# Side-chain replacements in a minibinder against a fungal trafficking protein

The target is trafficking protein particle complex subunit 2-like protein, from Fungi incertae sedis.

Target sequence: MPFDVICIAVIGKTNNPLYIKNCSRNAAYPDLKCHYIAHTAIDLVEEKISTTKQADQYLGLLYALEELAVFGYITNTRVKFIIVTSLTDAAIKDQEMKALFRKIHNAYVALVSNPFWDPDAQRVISSPNFDRAIAQVAAGSSS

Starting binder sequence: RIARRRQEFIKLIRRNINNKEELYEFVSFMVKIVIAIFSREIEEEEKEEGEEEEEERRRRRKRRIERIRRLFSLIIELLR

Predicted structure:
């Protein structure tokens, strides 16, 4: 059973939002709600990191509502990724979620490998190539 | 940092919400999120075991309570 990706967020190492993309079909989900979900996810990622002895990058499910689920991931450089999905009857497999996060991570690495990128600026991501990569991640989840 | 992020979020909400009906609907959504977070933390706390970790459990519970208080205080601020 496929699921839809509703939102993807990238959070900087100082917990500032760098990127929030509404991936919902026809903009059916409100942008402002995506921002609030990202806001709450920051605190939950920090809690998971502080209580987990494992060095796993994939943090798993952070919380769920009746209609959506929120998943977390952290890189070795403390940048965080958040994926919000629709909730399905079947459990979403860890391997599927890990694959989505890995694609986001690869896109981020490509972004920061640009010689003009300033990693210390911690500024909002504005990159057509990154936007395209995120759109491909969201589209691949439903087919 | 937390205070700055909170204020930036308040500004974002106020810029994008134009009337009390929209504010009430958004606040209702925020409350649902806070309840979902709290419910999940209660379920995880019930699964925790180990007497040698009692002090760590108490510290985690205090962090959970503080987090929930911060989330509700944001809602109260918006309704002011």
């Amino acid at each position: 059973m496929p699921f839809d990706v509703i939102c993807i967020a990238v959070i900087g190492k100082t917990n500032n939002p760098l990127y929030i993309k509404n991936c919902s079909r026809n903009a059916a989900y409100p942008d402002l709600k995506c921002h609030y979900i990202a806001h709450t996810a920051i605190d939950l990622v920090e809690e998971k990191i502080s209580t987990t002895k494992q060095a796993d990058q994939y943090l798993g499910l952070l919380y769920a509502l009746e209609e959506l689920a929120v998943f977390g991931y952290i890189t070795n450089t403390r940048v965080k990724f958040i994926i919000v999905t629709s909730l399905t009857d079947a459990a979403i497999k860890d391997q599927e979620m890990k694959a989505l996060f890995r694609k986001i991570h690869n896109a981020y690495v490509a972004l920061v490998s640009n010689p003009f990128w300033d990693p210390d600026a911690q500024r909002v991501i504005s990159s057509p190539n990154f936007d395209r990569a995120i759109a491909q991640v969201a589209a691949g989840s439903s087919s | 940092r937390i205070a700055r992020r909170r204020q930036e979020f308040i500004k974002l909400i106020r810029r994008n919400i134009n009337n009390k009906e929209e504010l009430y609907e958004f606040v209702s959504f925020m409350v649902k999120i806070v309840i979902a977070i709290f419910s999940r933390e209660i379920e995880e706390e019930e699964k925790e075991e180990g007497e040698e970790e009692e002090e760590e459990r108490r510290r985690r519970r205090k962090r959970r309570i503080e987090r929930i208080r911060r989330l509700f205080s944001l809602i109260i601020e918006l309704l002011r």

All structures and outcomes here are computed, not measured, and real binding may differ.

(1) The first mutant is Phe26Met + Arg67Ile + Leu74Ile. Binder Phe26, in helix 2, rests against target Leu32, Lys33 and Tyr36; in helix 3, Arg67 forms a salt bridge with target Glu47 and Leu74 grazes target Tyr36 and His39. The predicted grip loosens, so the starting binder remains the parent sequence. Met26 keeps the same partners and Ile74 meets target His39, but Ile67 cannot form the bridge, one possible cost.

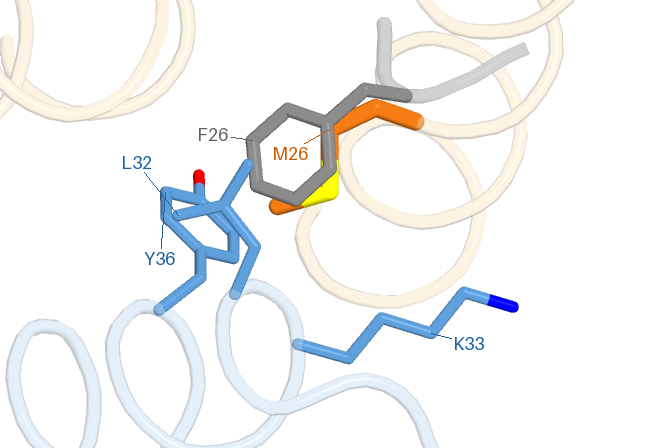
Phe26Met beside target Leu32, Lys33 and Tyr36, with the old side chain gray, the new one orange and target residues blue. Each close-up shows one of several predicted models, with close polar atoms joined by dashes; only those that persist from model to model count as bonds in the text.

(2) Phe26Met alone replaces the ring lying against target Leu32, Lys33 and Tyr36. Predicted association is on par with the parent sequence, which is retained. Methionine reaches the same residues, suggesting that aromaticity is dispensable here and that the previous loss involves the helix 3 replacements.

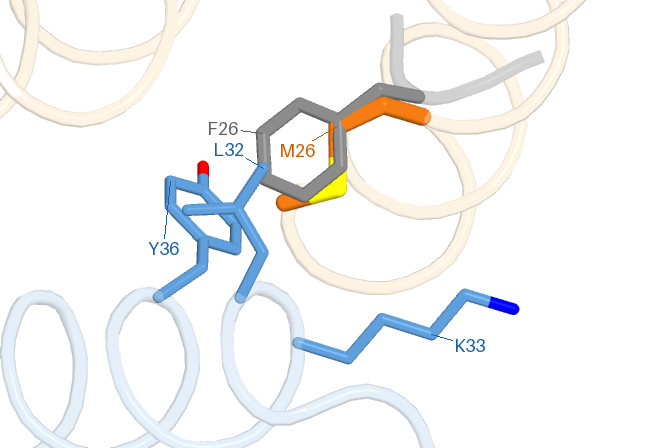
Phe26Met with target Leu32, Lys33 and Tyr36.

(3) Ile13Glu + Ile33Phe + Arg40Tyr alters contacts in helices 1 and 2. Ile13 touches target Leu32, Ile33 sits among target Tyr36, Thr40, Tyr63 and Leu65, and Arg40 hydrogen-bonds to the backbone of target Leu61 and Leu62. Predicted affinity turns out far lower, and the mutant is dropped. The model cannot place it reliably; crowding at position 33, a charge beside leucine or lost hydrogen bonds could each contribute.

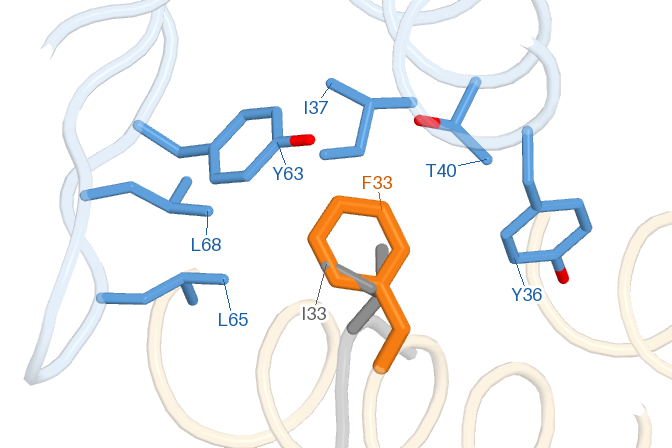
Ile33Phe amid target Tyr36, Thr40, Tyr63 and Leu65.

(4) In Glu25Asp + Ile33Arg + Glu41Arg, all in helix 2, Glu25 starts out paired with target Lys33, Ile33 occupies its largely hydrophobic pocket, and Glu41 brushes target Leu44. The modelled complex is likely much looser, and the parent sequence stands. The shorter Asp25 loses its partner. Arg33 and Arg41 bridge to target Glu66 and Glu47, respectively, but Arg33 leaves target Thr40. The new ion pairs apparently cannot repay the disruption.

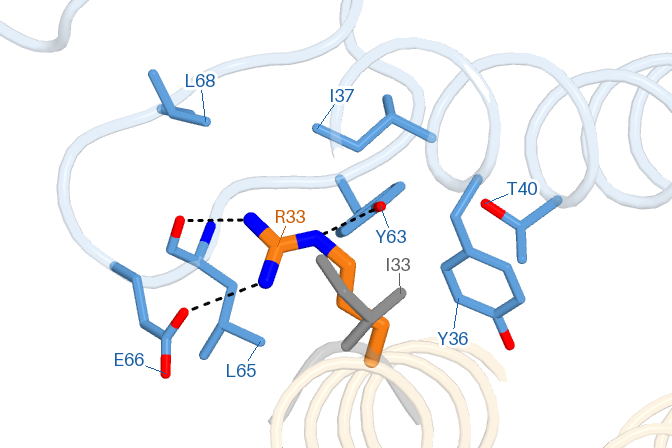
Ile33Arg with target Tyr36, Thr40, Tyr63, Leu65 and Glu66.

(5) Lys32Trp replaces a helix 2 lysine that only skims target Leu65. Per the model, binding moves downward, and the replacement is discarded. Tryptophan makes equally marginal contact, so its bulk seems to buy nothing, though the contacts do not explain the decline.

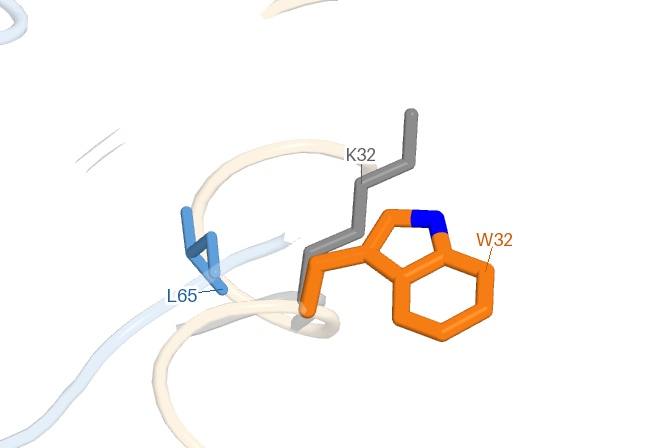
Lys32Trp near target Leu65.

(6) Phe26Leu + Ile33Thr + Ala36Gln changes the ring beside target Leu32, Lys33 and Tyr36, the pocket isoleucine, and a helix 2 alanine grazing target Ala64 and Leu65. The grip is expected to loosen, and the mutant is set aside. Gln36 meets target Leu65, but Leu26 retains only target Leu32 and Thr33 loses target Thr40. Thinner hydrophobic packing is a plausible cause.

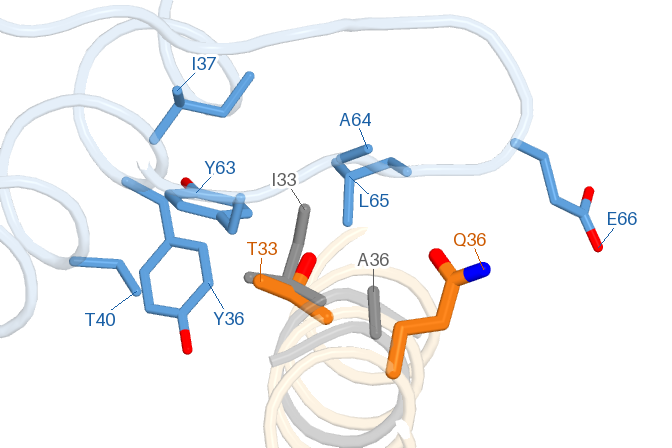
Ile33Thr and Ala36Gln near target Tyr36, Thr40, Tyr63, Ala64 and Leu65.

(7) Phe9Tyr + Asn16His + Lys32Glu involves helix 1, where Phe9 lies against target His35, Tyr36 and His39 and Asn16 against target Leu32, along with the lysine near target Leu65. Association is predicted to be disfavored relative to the parent sequence, which stays. Tyr9 adds a hydrogen bond to the backbone of target Tyr36, His16 keeps its partner, and Glu32 meets target Leu65. However, binder Arg5 loses target Ile42 and Asp43, perhaps because helix 1 shifts to accommodate the hydroxyl.

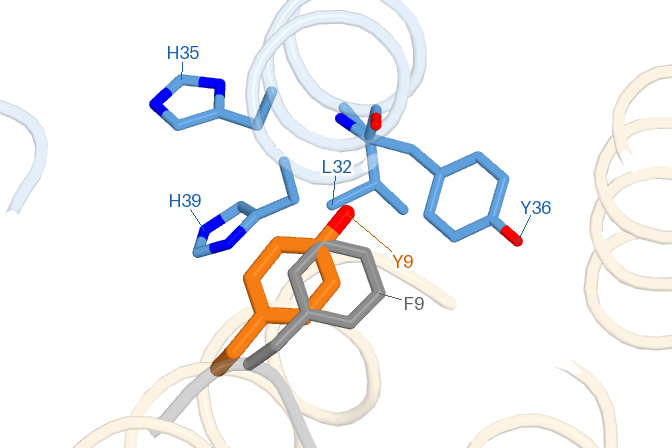
Phe9Tyr with target His35, Tyr36 and His39.

(8) Phe9Tyr + Leu12Ile + Phe29Gly combines that same phenylalanine with Leu12, which touches target Leu32 and His35, and helix 2 Phe29, which covers target Lys33, Tyr36 and Ile37. Computed affinity is far lower, and none is kept. No dependable arrangement emerges. Glycine removes a large hydrophobic surface and tends to destabilize helices, making it a likely, though not isolated, cause.

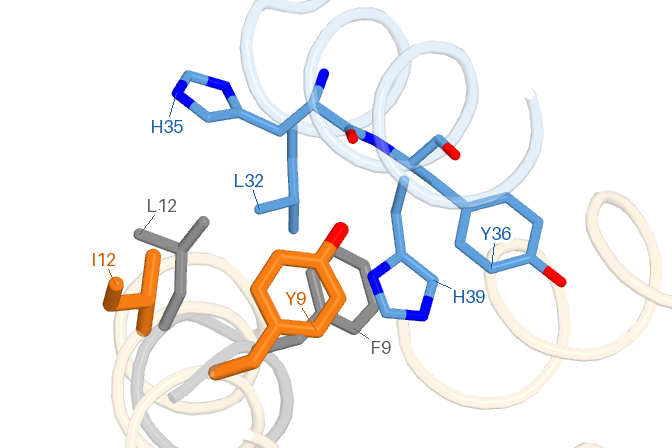
Phe9Tyr and Leu12Ile, overlaid on the parent pose, near target Leu32, His35, Tyr36 and His39.

(9) Met30Leu changes a helix 2 methionine that leans on target Tyr36. The predicted complex is likely much looser, so methionine stays. The mutant has no reliable placement. Since both residues are hydrophobic, shape probably matters: branched leucine may not fit where a slender, flexible chain does.

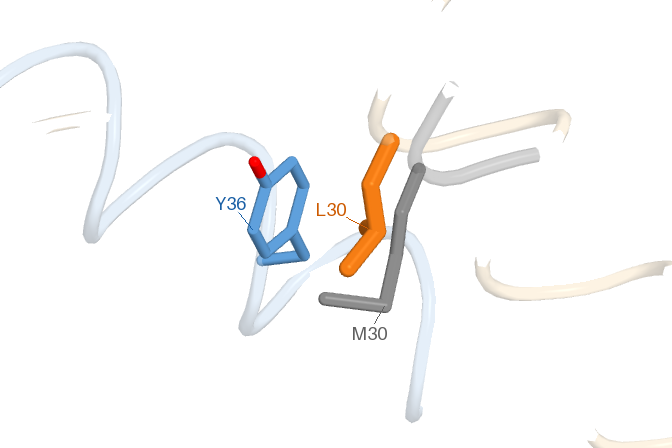
Met30Leu beside target Tyr36.

(10) Phe9Met replaces the ring against target His35, Tyr36 and His39. Modelled binding moves upward, and this mutant becomes the parent sequence. Methionine has the same partners, so the contacts alone do not explain the gain; it may conform to this aromatic surface better than a rigid ring.

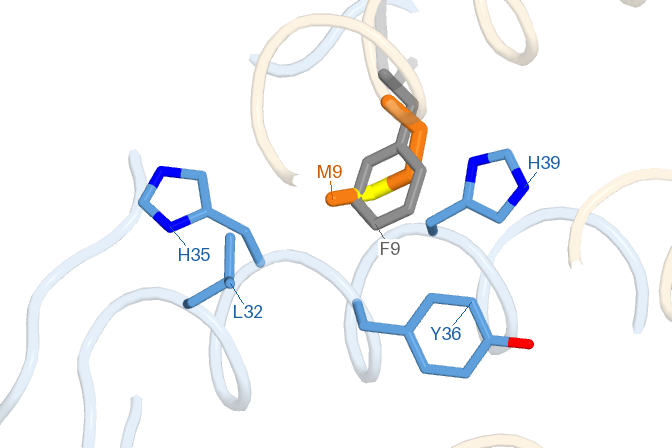
Phe9Met with target His35, Tyr36 and His39.

(11) In Glu8Asp + Lys32Arg + Glu41Phe, helix 1 Glu8 has no stable target contact, Lys32 skims target Leu65 and Glu66, and Glu41 brushes target Leu44. The predicted grip tightens, and all three replacements enter the parent sequence. Asp8 remains unengaged, Arg32 lies against target Leu65 and bridges to Glu67, and Phe41 covers target Leu44 and Glu47. Binder Arg5 also trades its bridge with target Asp43 for hydrogen bonds to His39. A broader interface may account for the gain, but no replacement can be credited individually.

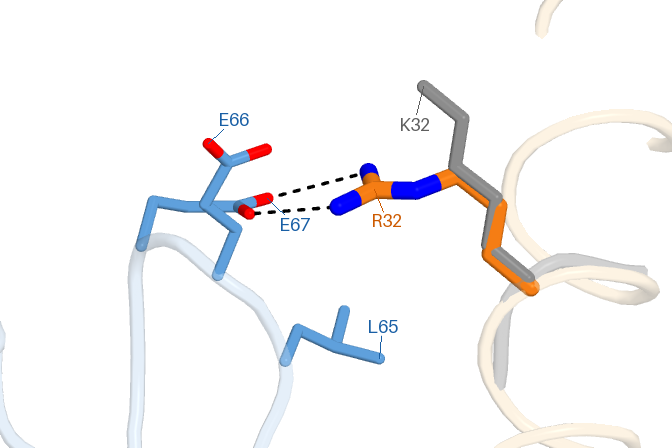
Lys32Arg with target Leu65, Glu66 and Glu67.

(12) Leu12Thr + Arg32His + Arg40Leu alters the leucine against target Leu32 and His35, the arginine paired with target Glu67, and the arginine bonded to the backbone of target Leu61 and Leu62. Expected association is on par with the parent sequence, which is retained. Thr12 and His32 make only faint contact, while Leu40 meets target Tyr63. That packing, plus the removal of a positive charge near target Lys48, may offset the losses.

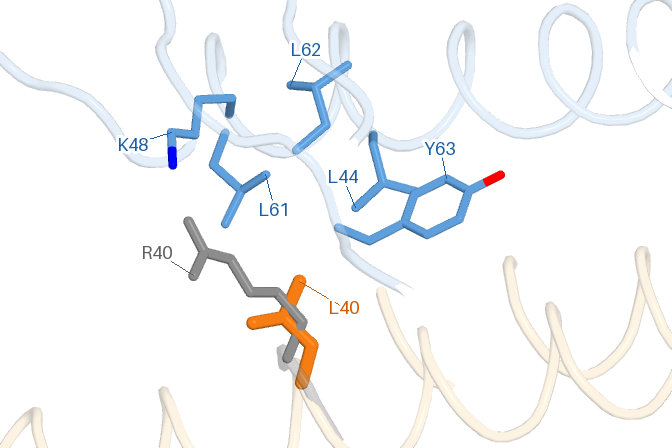
Arg40Leu near target Lys48, Leu61, Leu62 and Tyr63.

(13) Arg1His + Ile33Lys + Arg63Lys changes the unengaged N-terminal residue, the pocket isoleucine, and a helix 3 arginine paired with target Glu47. Predicted affinity turns out far lower, and the mutant is rejected. His1 reaches target Thr14, and Lys63 loses the bridge. Lys33 pairs with target Glu66 but leaves Thr40, as arginine did. Every mutant replacing Ile33 fares worse, suggesting a pocket suited to a compact hydrophobic group, although none tests it alone.

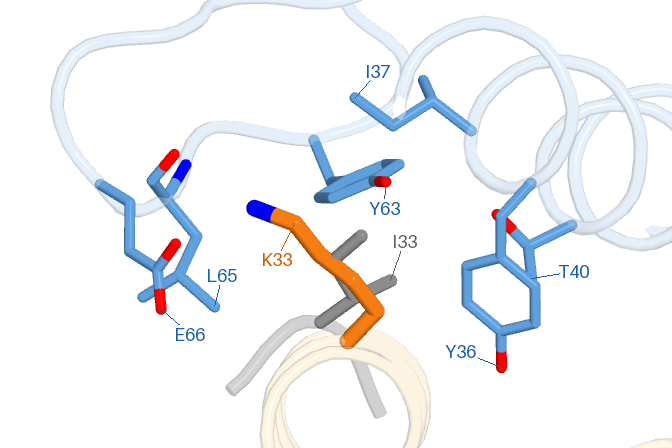
Ile33Lys with target Tyr36, Thr40, Tyr63, Leu65 and Glu66.

(14) In Ile13Val + Arg32Glu + Arg67Ile, Ile13 by now only grazes target Leu32, Arg32 pairs with target Glu67, and Arg67 bridges to target Asp43 and Glu47. The modelled complex is likely no different, and the parent sequence stands. Val13 meets target Leu32, Glu32 brings a like charge near target Glu67, and Ile67 keeps its partners without ion pairing. Binder Arg5 regains target Asp43, so either the lost bridges matter little or they are compensated.

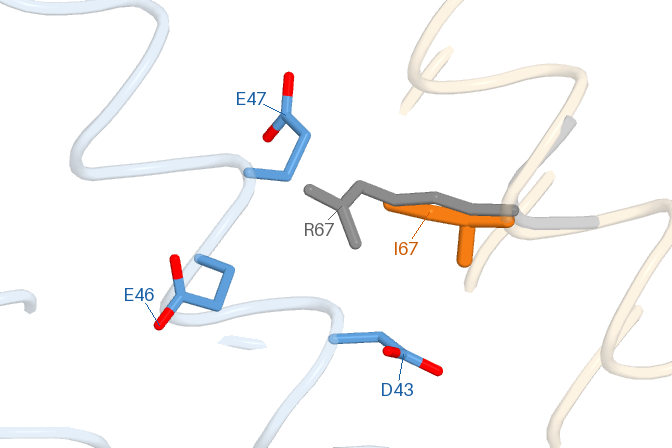
Arg67Ile near target Asp43, Glu46 and Glu47.

(15) Leu12Val + Phe29Lys + Leu71Met replaces the leucine against target Leu32 and His35, the ring over target Lys33, Tyr36 and Ile37, and a helix 3 leucine skimming target Tyr36, His39, Thr40 and Asp43. Per the model, binding moves sharply downward, and the mutant is dropped. It cannot be positioned with confidence. Lysine would bring charge to a hydrophobic patch beside target Lys33; as with glycine, losing Phe29 is the likeliest explanation.

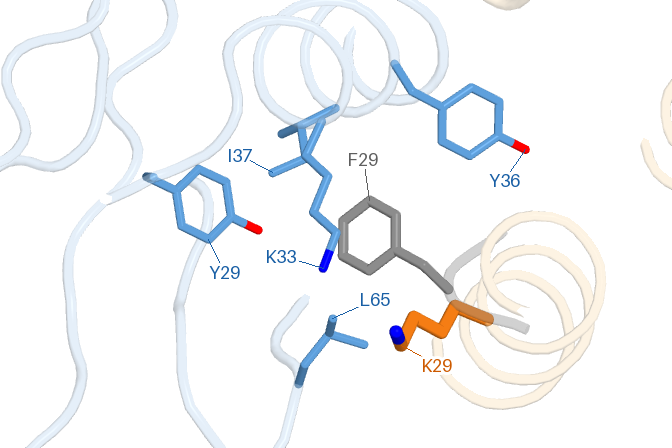
Leu12Val's companion replacement Phe29Lys, overlaid on the parent pose, near target Lys33, Tyr36 and Ile37.

(16) Arg67His alone replaces the arginine bridging to target Asp43 and Glu47. The predicted grip neither tightens nor loosens, and the parent sequence is kept. His67 touches only target Asp43, which again pairs with binder Arg5. Neighboring binder arginines probably make the charge at position 67 redundant.

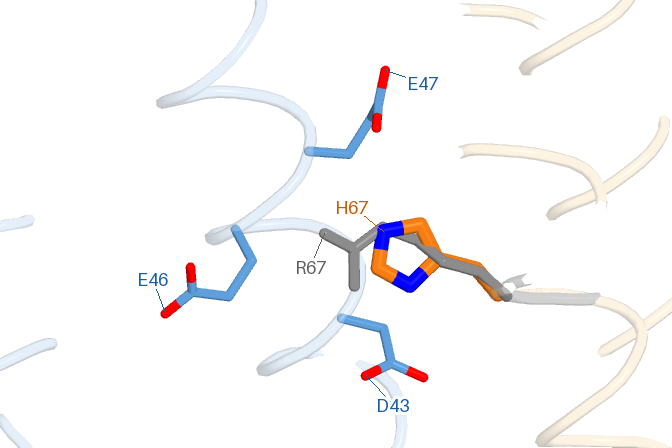
Arg67His near target Asp43, Glu46 and Glu47.

The best design is mutant 11, carrying Glu8Asp + Phe9Met + Lys32Arg + Glu41Phe. It is predicted to bind far better than the starting binder, with a confidently modelled interface.

Final binder sequence: RIARRRQDMIKLIRRNINNKEELYEFVSFMVRIVIAIFSRFIEEEEKEEGEEEEEERRRRRKRRIERIRRLFSLIIELLR

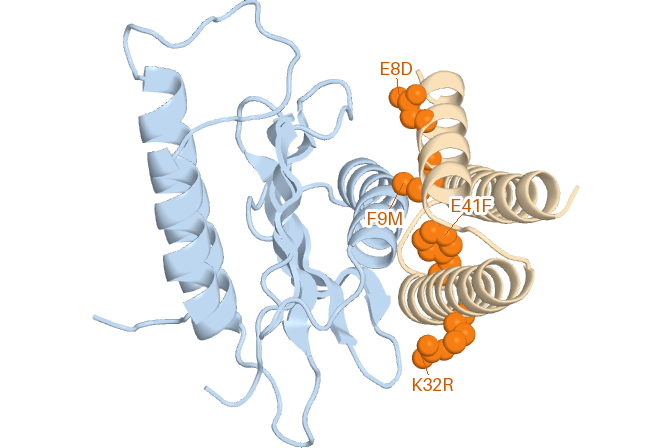
The final complex, with the target pale blue, the binder pale orange and side chains differing from the start as orange spheres.

The predictions favor a hydrophobic binder face around target Tyr36, extending to target Tyr63 and Leu65. On the binder, this means methionine at 9 and 30, phenylalanine or methionine at 26, and, on evidence from combined replacements, phenylalanine at 29 and isoleucine at 33. Arg32 and Phe41 are favored as part of one combination, reaching the target's acidic loop and Leu44, respectively. Helix 3 arginines complement target Asp43 and Glu47, although individual salt bridges, including those at binder positions 32 and 67, appear expendable. The predictions disfavor leucine at binder position 30 and tryptophan at 32 and, less directly, tyrosine at 9, glycine or lysine at 29, and charged, polar or bulkier residues at 33, even when these add hydrogen bonds or ion pairs.